# Designing a minibinder for a Sphingomonas antitoxin domain

How does a small helical protein hold a surface that is both oily and charged? Our target, an antitoxin Xre/MbcA/ParS toxin-binding domain-containing protein from Sphingomonas, presents aromatic rings close to acidic side chains and exposed loop backbone. Covering the rings releases water, but any polar group buried along with them needs a new partner.

All structures and binding effects here are computed, and only experiments could confirm them.

Target sequence: MTDTIEDLYELGAMRASWHALAVRWAITPREMAAILPDGGIRNMTPPATTERRMRRMLALDHRLPFYDDADARAWLRTPIPQLGDLAPIDLLERGDAHVRELLRFAEWSFGR

Starting binder, 81 residues: SEEEVKKELREKSYEAKREVLEKFQRGELSREEAKKEFEERMEEIKKKFEERGEFTPSLKEYFKNIVPQLKIILKARMRAQ

Folding the sequences together gives this model.
Amino acid sequence: MTDTIEDLYELGAMRASWHALAVRWAITPREMAAILPDGGIRNMTPPATTERRMRRMLALDHRLPFYDDADARAWLRTPIPQLGDLAPIDLLERGDAHVRELLRFAEWSFGR
Amino acid sequence: SEEEVKKELREKSYEAKREVLEKFQRGELSREEAKKEFEERMEEIKKKFEERGEFTPSLKEYFKNIVPQLKIILKARMRAQ
Repeated sequence: MTDTIEDLYELGAMRASWHALAVRWAITPREMAAILPDGGIRNMTPPATTERRMRRMLALDHRLPFYDDADARAWLRTPIPQLGDLAPIDLLERGDAHVRELLRFAEWSFGR
Repeated sequence: SEEEVKKELREKSYEAKREVLEKFQRGELSREEAKKEFEERMEEIKKKFEERGEFTPSLKEYFKNIVPQLKIILKARMRAQ
């Protein structure tokens, strides 16, 4: 059953982690609306596209080596030549292919 | 292990960026002086790993990738001040 109580708890924990990450990265309301285009604002079970975006942002955070949230905030908003002079946050706003590109770039740049 | 060496390199590189930024924020360095000092400190870090026999092709590629990103962050942090 796709909506078991365990599934709902896991989804809730994922969303809570994402909101904590959004605070750490100083995601503004405008940026949030662009990153999560169909909201997820009031829905306990967010649309699949919103959930995927949240999980990929959490995966990106895992790849980043920064010890200071201010560095993450700056990196996210700085145009990078290898990304066609787009900032990482611009890729997060554009769609699944661009988000996957960003994750590959982070893995290549900072991989463990 | 290679993972431990990469972790050490990452930590030292971040520390170098942090210390240079702090000097800039205290007014001890101009923007151009900070960029130069960061590059010098990164070269010193590279040399230490080379002297230890730990600058493998894998670590060289890792260094090549992370240094430009730290330069980008340093410049962005200096501009925001």

The binder meets the target with helices 1 and 3. Mutations always refer to the binder, and each design is compared with the reference, the best design so far. We begin with the starting binder in that role.

## 1. K12I/I66F

Would you rate K12I/I66F as positive, negative or null for affinity? Positive, the prediction says.

On binder helix 3, Ile66 packs against the target's Phe110. Phenylalanine keeps that contact and also reaches the target's Pro65, although binder Asn65 loses touch with the target's Ser109. Position 12, on helix 1, has no lasting contact either way. A broad ring spanning two nonpolar residues is a plausible source of the gain, but we cannot separate the mutations. Both enter the reference.

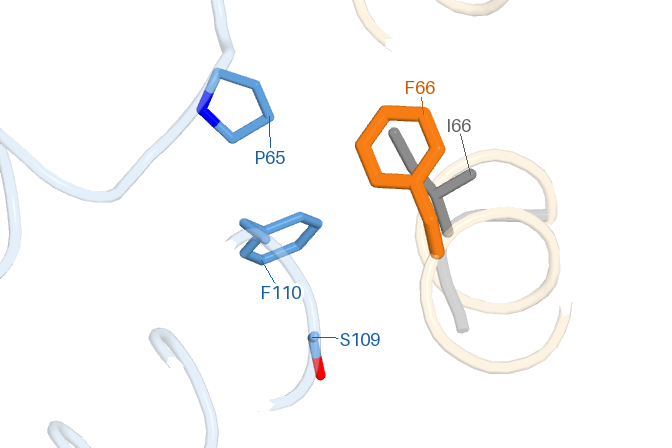
I66F beside the target's Pro65, Ser109 and Phe110, with the old side chain gray, the new one orange and target residues blue. Each close-up shows one of several predicted models, with close polar atoms joined by dashes; the discussion ignores those that don't recur across predictions.

## 2. K17R/I73M

Tighter or looser binding after K17R/I73M? Much looser, by prediction.

Lys17 on binder helix 1 forms a salt bridge with the target's Asp71, while Ile73 on helix 3 rests against the target's Phe66, Asp71 and Trp75. Arginine preserves the charge and methionine the oily character, yet no reliable bound structure emerges. Altered shape may be the trouble, at either position or both.

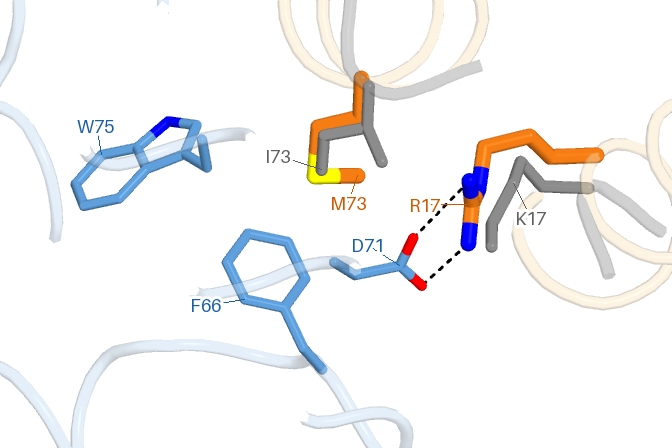
I73M and K17R with the target's Phe66, Asp71 and Trp75.

## 3. I73L

Does I73L help or harm binding? It is predicted to do serious harm.

Leucine has the same atoms as isoleucine, but branches one carbon farther from the backbone. That alone leaves the binder without a dependable placement. We can infer that the space beside the target's Phe66 and Trp75 selects for shape as well as hydrophobicity.

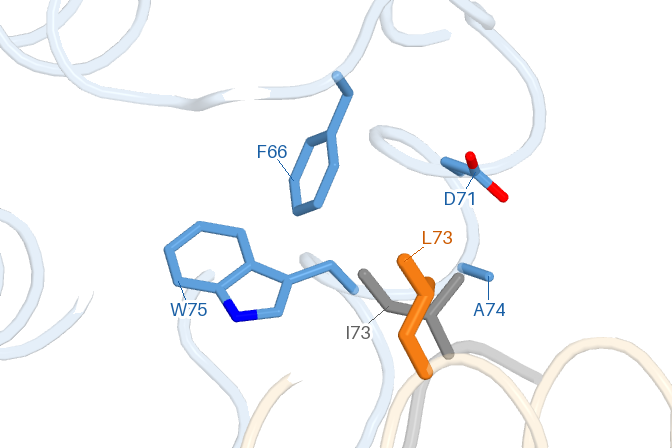
I73L with the target's Phe66, Asp71, Ala74 and Trp75.

## 4. Y14R

Is binding gained or reduced with Y14R? Sharply reduced, in the model.

Tyr14 on binder helix 1 packs against the target's Phe66, Tyr67 and Asp71, and hydrogen-bonds to Asp71. Arginine might seem a natural partner for that aspartate, but the complex becomes uncertain. A flexible, charged chain probably cannot replace a rigid ring with a hydroxyl at its tip.

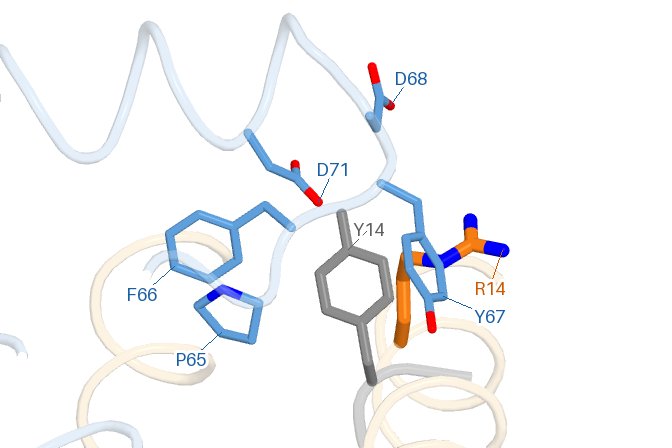
Y14R with the target's Pro65, Phe66, Tyr67, Asp68 and Asp71.

## 5. F66H

What is the verdict on F66H? Detrimental to predicted binding.

Histidine at binder position 66 still meets the target's Phe110 but gives up Pro65. Its smaller, more polar ring seems less suited to covering this nonpolar patch, so phenylalanine stays.

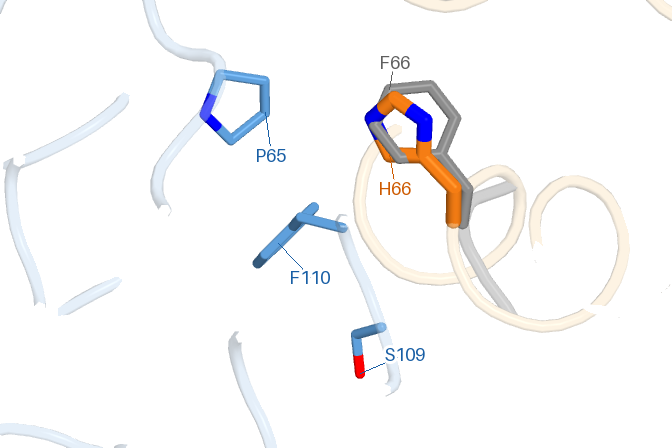
F66H with the target's Pro65, Ser109 and Phe110.

## 6. E3D/I73F

If the binder carried E3D/I73F, would its binding get stronger? No, it is expected to weaken greatly.

Glu3, near the start of binder helix 1, only grazes the target's Arg112, whereas Ile73 sits in the middle of the interface. With both changed, the model finds no convincing arrangement. Crowding by the new ring would fit the sensitivity we saw with leucine, though E3D may contribute.

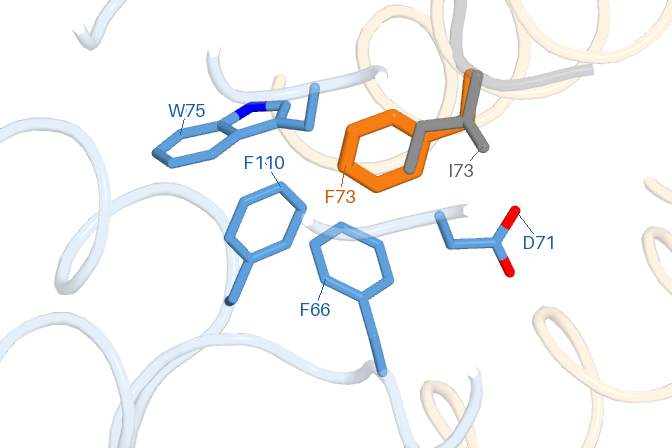
I73F with the target's Phe66, Asp71, Trp75 and Phe110.

## 7. K6R

Is K6R positive, negative or null for affinity? Null, most likely, as the prediction hardly moves.

Lys6 on binder helix 1 brushes Gly111 and Arg112 at the target's C-terminus. Arginine packs against Arg112 and hydrogen-bonds to its backbone. Perhaps contacts with an exposed chain end are worth little, since water serves it nearly as well. The reference keeps lysine.

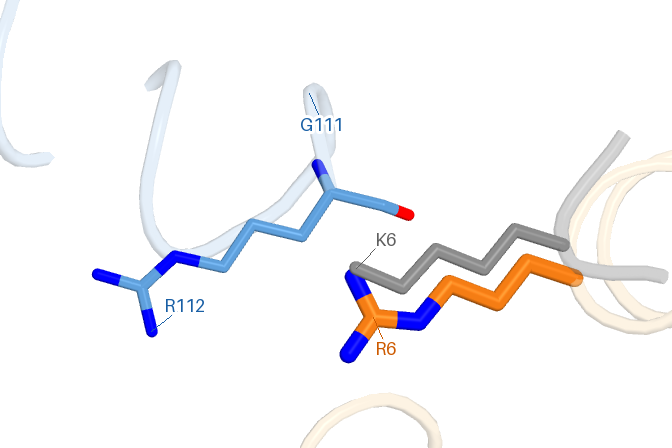
K6R with the target's Gly111 and Arg112.

## 8. R31K

Does R31K make binding tighter or looser? Tighter, as computed.

Position 31 lies on binder helix 2, where neither arginine nor lysine has a persistent contact with the target. The contacts do not explain this gain. R31K is carried forward.

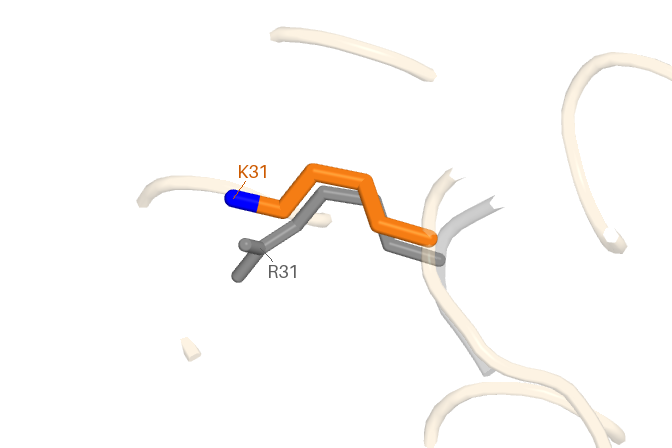
R31K, with no target residue near enough to draw.

## 9. Q69E

Plainly, does Q69E help or harm? It harms predicted binding severely.

Gln69 on binder helix 3 hydrogen-bonds to the target's Trp75 and packs against its Phe105 and Phe110. Glutamate is almost the same shape, yet no trustworthy complex results. The likely cost is stripping water from a charge to seat it among aromatic rings, which a neutral amide does more cheaply.

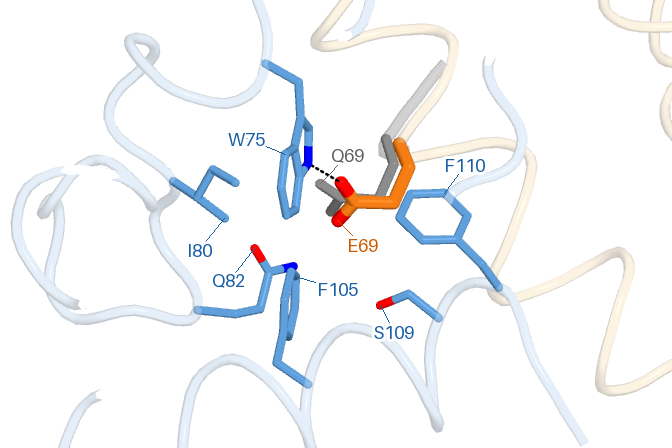
Q69E with the target's Trp75, Ile80, Gln82, Phe105, Ser109 and Phe110.

## 10. Y14R

With Lys31 now in the binder, is binding gained or reduced by Y14R? Greatly reduced, again by prediction.

This time there is a structure to inspect. Arg14 packs on the target's Tyr67 and bonds to the backbone of Pro65. It gives up tyrosine's packing on the target's Phe66 and Asp71, and its hydrogen bonds to Asp71 and the backbone of Tyr67 and Asp68. Binder Tyr62 also loses its bond to the target's Phe110 backbone. Tyrosine appears to secure this loop in a way arginine cannot.

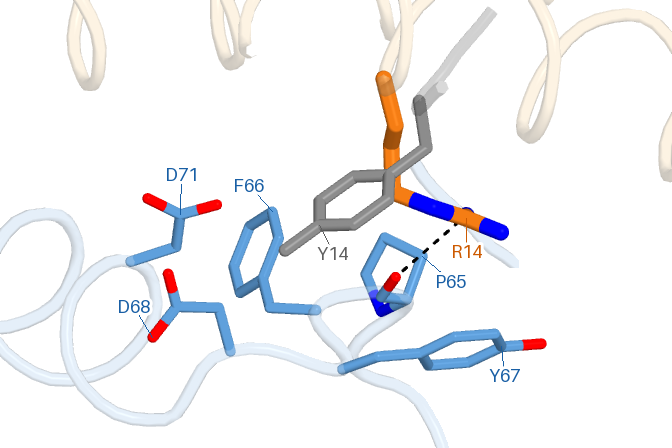
Y14R alongside the target's Pro65, Phe66, Tyr67, Asp68 and Asp71.

## 11. N65D/F66M

Your verdict on N65D/F66M? Strongly detrimental, the model suggests.

Asn65 on binder helix 3 packs on the target's Trp108 and hydrogen-bonds to its backbone. Aspartate cannot donate such a bond, and methionine next door lacks the flat face that covered the target's Pro65 and Phe110. Either could explain why the binder finds no clear position.

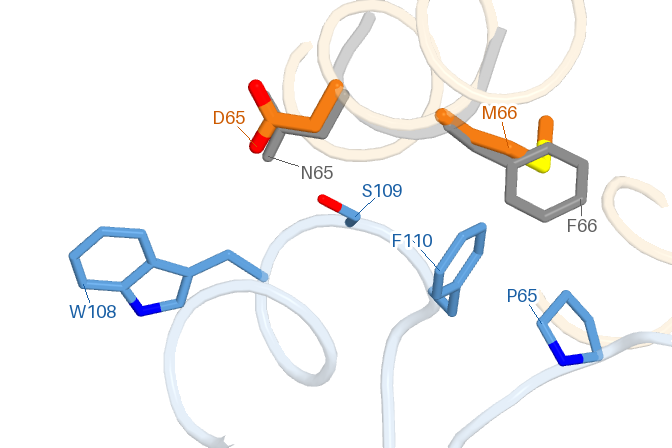
N65D and F66M with the target's Pro65, Trp108, Ser109 and Phe110.

## 12. R10H/Y14S

Would R10H/Y14S make binding stronger? No, it is predicted to weaken.

Arg10 on binder helix 1 packs on the target's Pro65 but lies near the like charge of Arg112. His10 keeps that packing, bonds to the Pro65 backbone and reaches the target's Tyr67, as does binder Glu11. Little Ser14, however, holds none of tyrosine's contacts. The new interactions may partly cushion that loss, since the decline is milder than with Y14R.

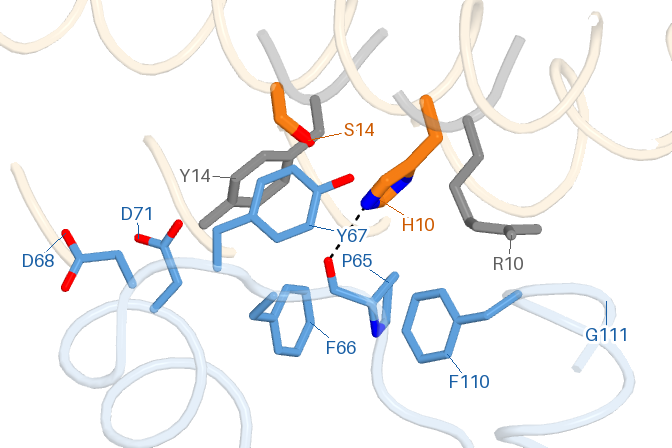
Y14S and R10H with the target's Pro65, Phe66, Tyr67, Asp68, Asp71, Phe110 and Gly111.

## 13. Y14F/I73Y

How would you rate Y14F/I73Y for affinity? Strongly negative, according to the prediction.

Binder position 14 loses the hydroxyl that can bond to the target's Asp71, while position 73 brings a bulky, polar-tipped ring against Phe66 and Trp75 of the target. The bound arrangement is left unresolved. Because even leucine is poorly tolerated at 73, this design cannot tell us what the Tyr14 hydroxyl is worth.

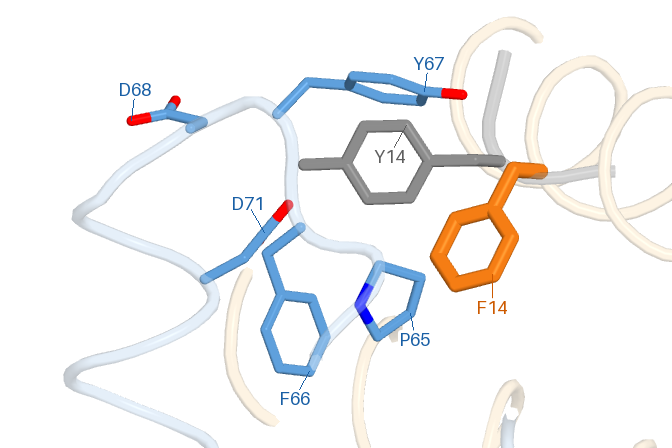
Y14F with the target's Pro65, Phe66, Tyr67, Asp68 and Asp71.

## 14. I73G

Tighter or looser with I73G? Far looser, we predict.

Glycine removes the side chain that meets the target's Phe66, Asp71 and Trp75, and no credible complex remains. It probably leaves a cavity and may loosen binder helix 3. Shrinking this residue serves no better than reshaping it.

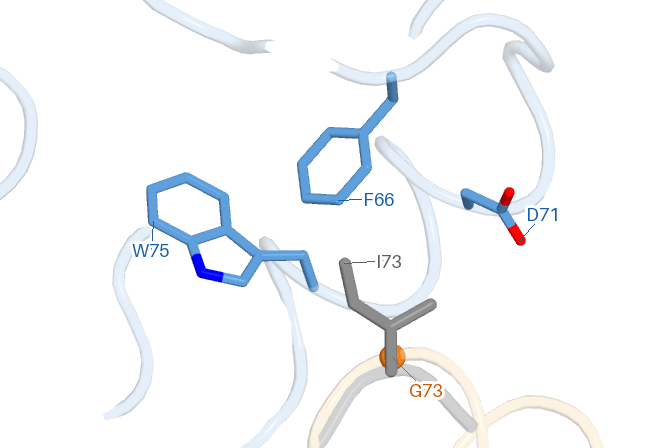
I73G with the target's Phe66, Asp71 and Trp75.

## 15. R77Q

Does R77Q help binding or harm it? It harms it badly, in the calculation.

Arg77, late in binder helix 3, forms salt bridges with the target's Asp68 and Asp71 and packs on Ala70. Glutamine is shorter and neutral, and the model can no longer place the binder with confidence. This acidic patch seems to need a long, positive side chain here.

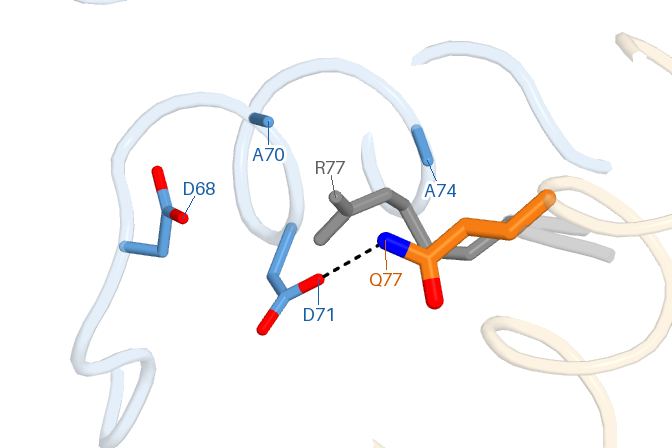
R77Q with the target's Asp68, Ala70, Asp71 and Ala74.

## 16. K17Y

Is binding gained or reduced with K17Y? Gained, and by a large predicted margin.

Binder Lys17 gives up its salt bridge to the target's Asp71, and tyrosine both hydrogen-bonds to that residue and packs against it. Nearby on helix 1, Glu15 now bonds to the target's Tyr67, and Arg18 packs on Tyr67 and Asp68. The ring may settle this stretch of helix against the loop while Arg77 still offsets the acidic charge. K17Y joins the reference.

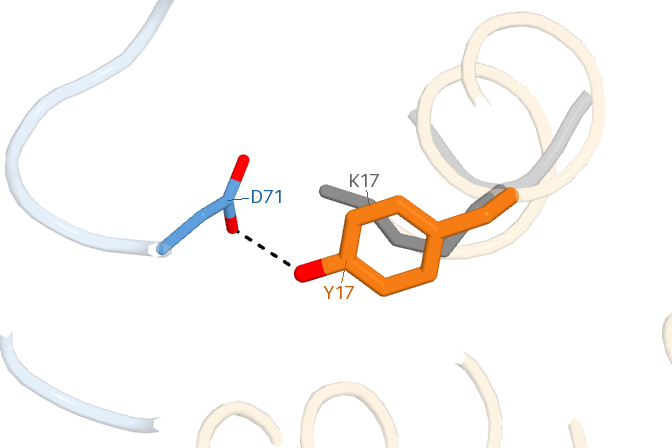
K17Y with the target's Asp71.

## 17. N65Q/Q69R

What verdict does N65Q/Q69R earn? Highly detrimental, as modelled.

Binder Gln65 keeps asparagine's packing on the target's Trp108 and adds a hydrogen bond to Gln82. Arg69 keeps the target's Phe105 and bonds to Ser109, but abandons Trp75 and Phe110. Contacts shift elsewhere too, with binder Tyr14 losing its bond to the target's Asp68 backbone. As with glutamate, a charge at 69 may suit these rings poorly, though N65Q could share the blame.

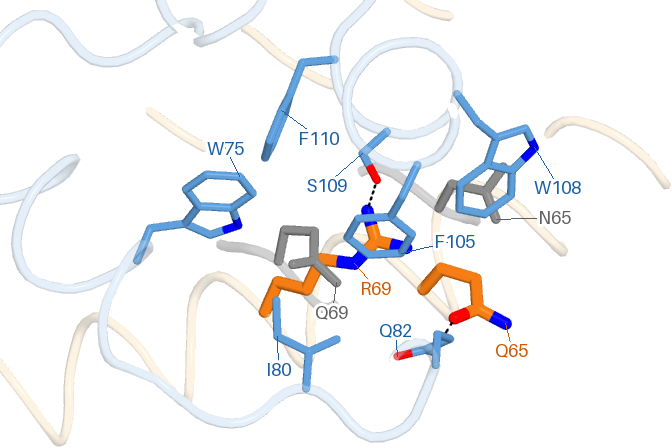
Q69R and N65Q with the target's Trp75, Ile80, Gln82, Phe105, Trp108, Ser109 and Phe110.

## 18. E15R/R77E

If the binder carried E15R/R77E, would it bind more strongly? No, predicted binding falls steeply.

Binder Glu77 replaces arginine's salt bridges to the target's Asp68 and Asp71 with a like charge near Asp71. Arg15 drops glutamate's hydrogen bond to the target's Tyr67, and binder Arg18 loses that ring too. Repulsion at 77 fits the lesson of R77Q, although the two mutations are not separated here.

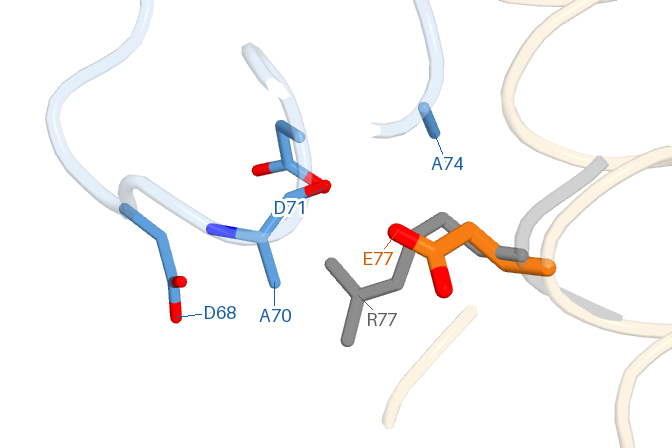
R77E with the target's Asp68, Ala70, Asp71 and Ala74.

## 19. K48I/P68N

Is K48I/P68N positive, negative or null for affinity? Positive, the calculation indicates.

Position 48 on binder helix 2 makes no regular target contact, before or after. On helix 3, Asn68 only skims the target's Gln82, where proline had no firm contact, and binder Arg10 loses its packing on the target's Pro65. These contacts do not account for the gain. Removing a proline might relax the helix, but that is conjecture. Both mutations are kept.

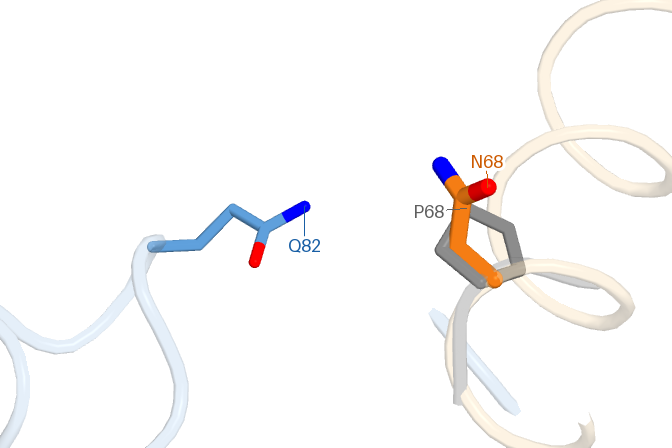
P68N with the target's Gln82.

## The resulting binder

Design 19 is the best overall, carrying K12I/K17Y/R31K/K48I/I66F/P68N. It is predicted to bind far better than the starting binder, with a confidently modelled interface.

Final sequence: SEEEVKKELREISYEAYREVLEKFQRGELSKEEAKKEFEERMEEIKKIFEERGEFTPSLKEYFKNFVNQLKIILKARMRAQ

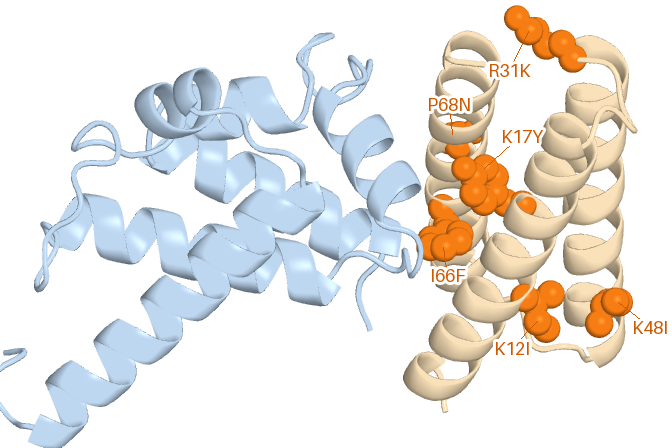
The whole final complex, with the target pale blue, the binder pale orange and side chains that differ from the start as orange spheres.

## What does this target want?

Against the target's aromatic surface, the predictions favor a closely fitted, uncharged face on binder helix 3. That means isoleucine at 73 beside the target's Phe66 and Trp75, glutamine at 69 bonding to Trp75, and phenylalanine at 66 spanning Pro65 and Phe110. Binder Tyr62 and Asn65 extend this face over the target's Phe110 and Trp108, though neither is tested alone.

Around the target's Tyr67, Asp68 and Asp71, they favor tyrosines at binder positions 14 and 17, which combine packing with hydrogen bonding, and arginine at 77. Binder Glu15 and Arg18 support them in the final model, with Arg18 also forming salt bridges to both aspartates.

The predictions argue against reshaping Ile73, charging position 69, removing the ring at 14, making the ring at 66 polar, or taking the positive charge from 77. They also caution against simply adding contacts: those made by arginine at 6 bring no clear benefit, while a well-placed tyrosine at 17 is predicted to outdo a salt bridge.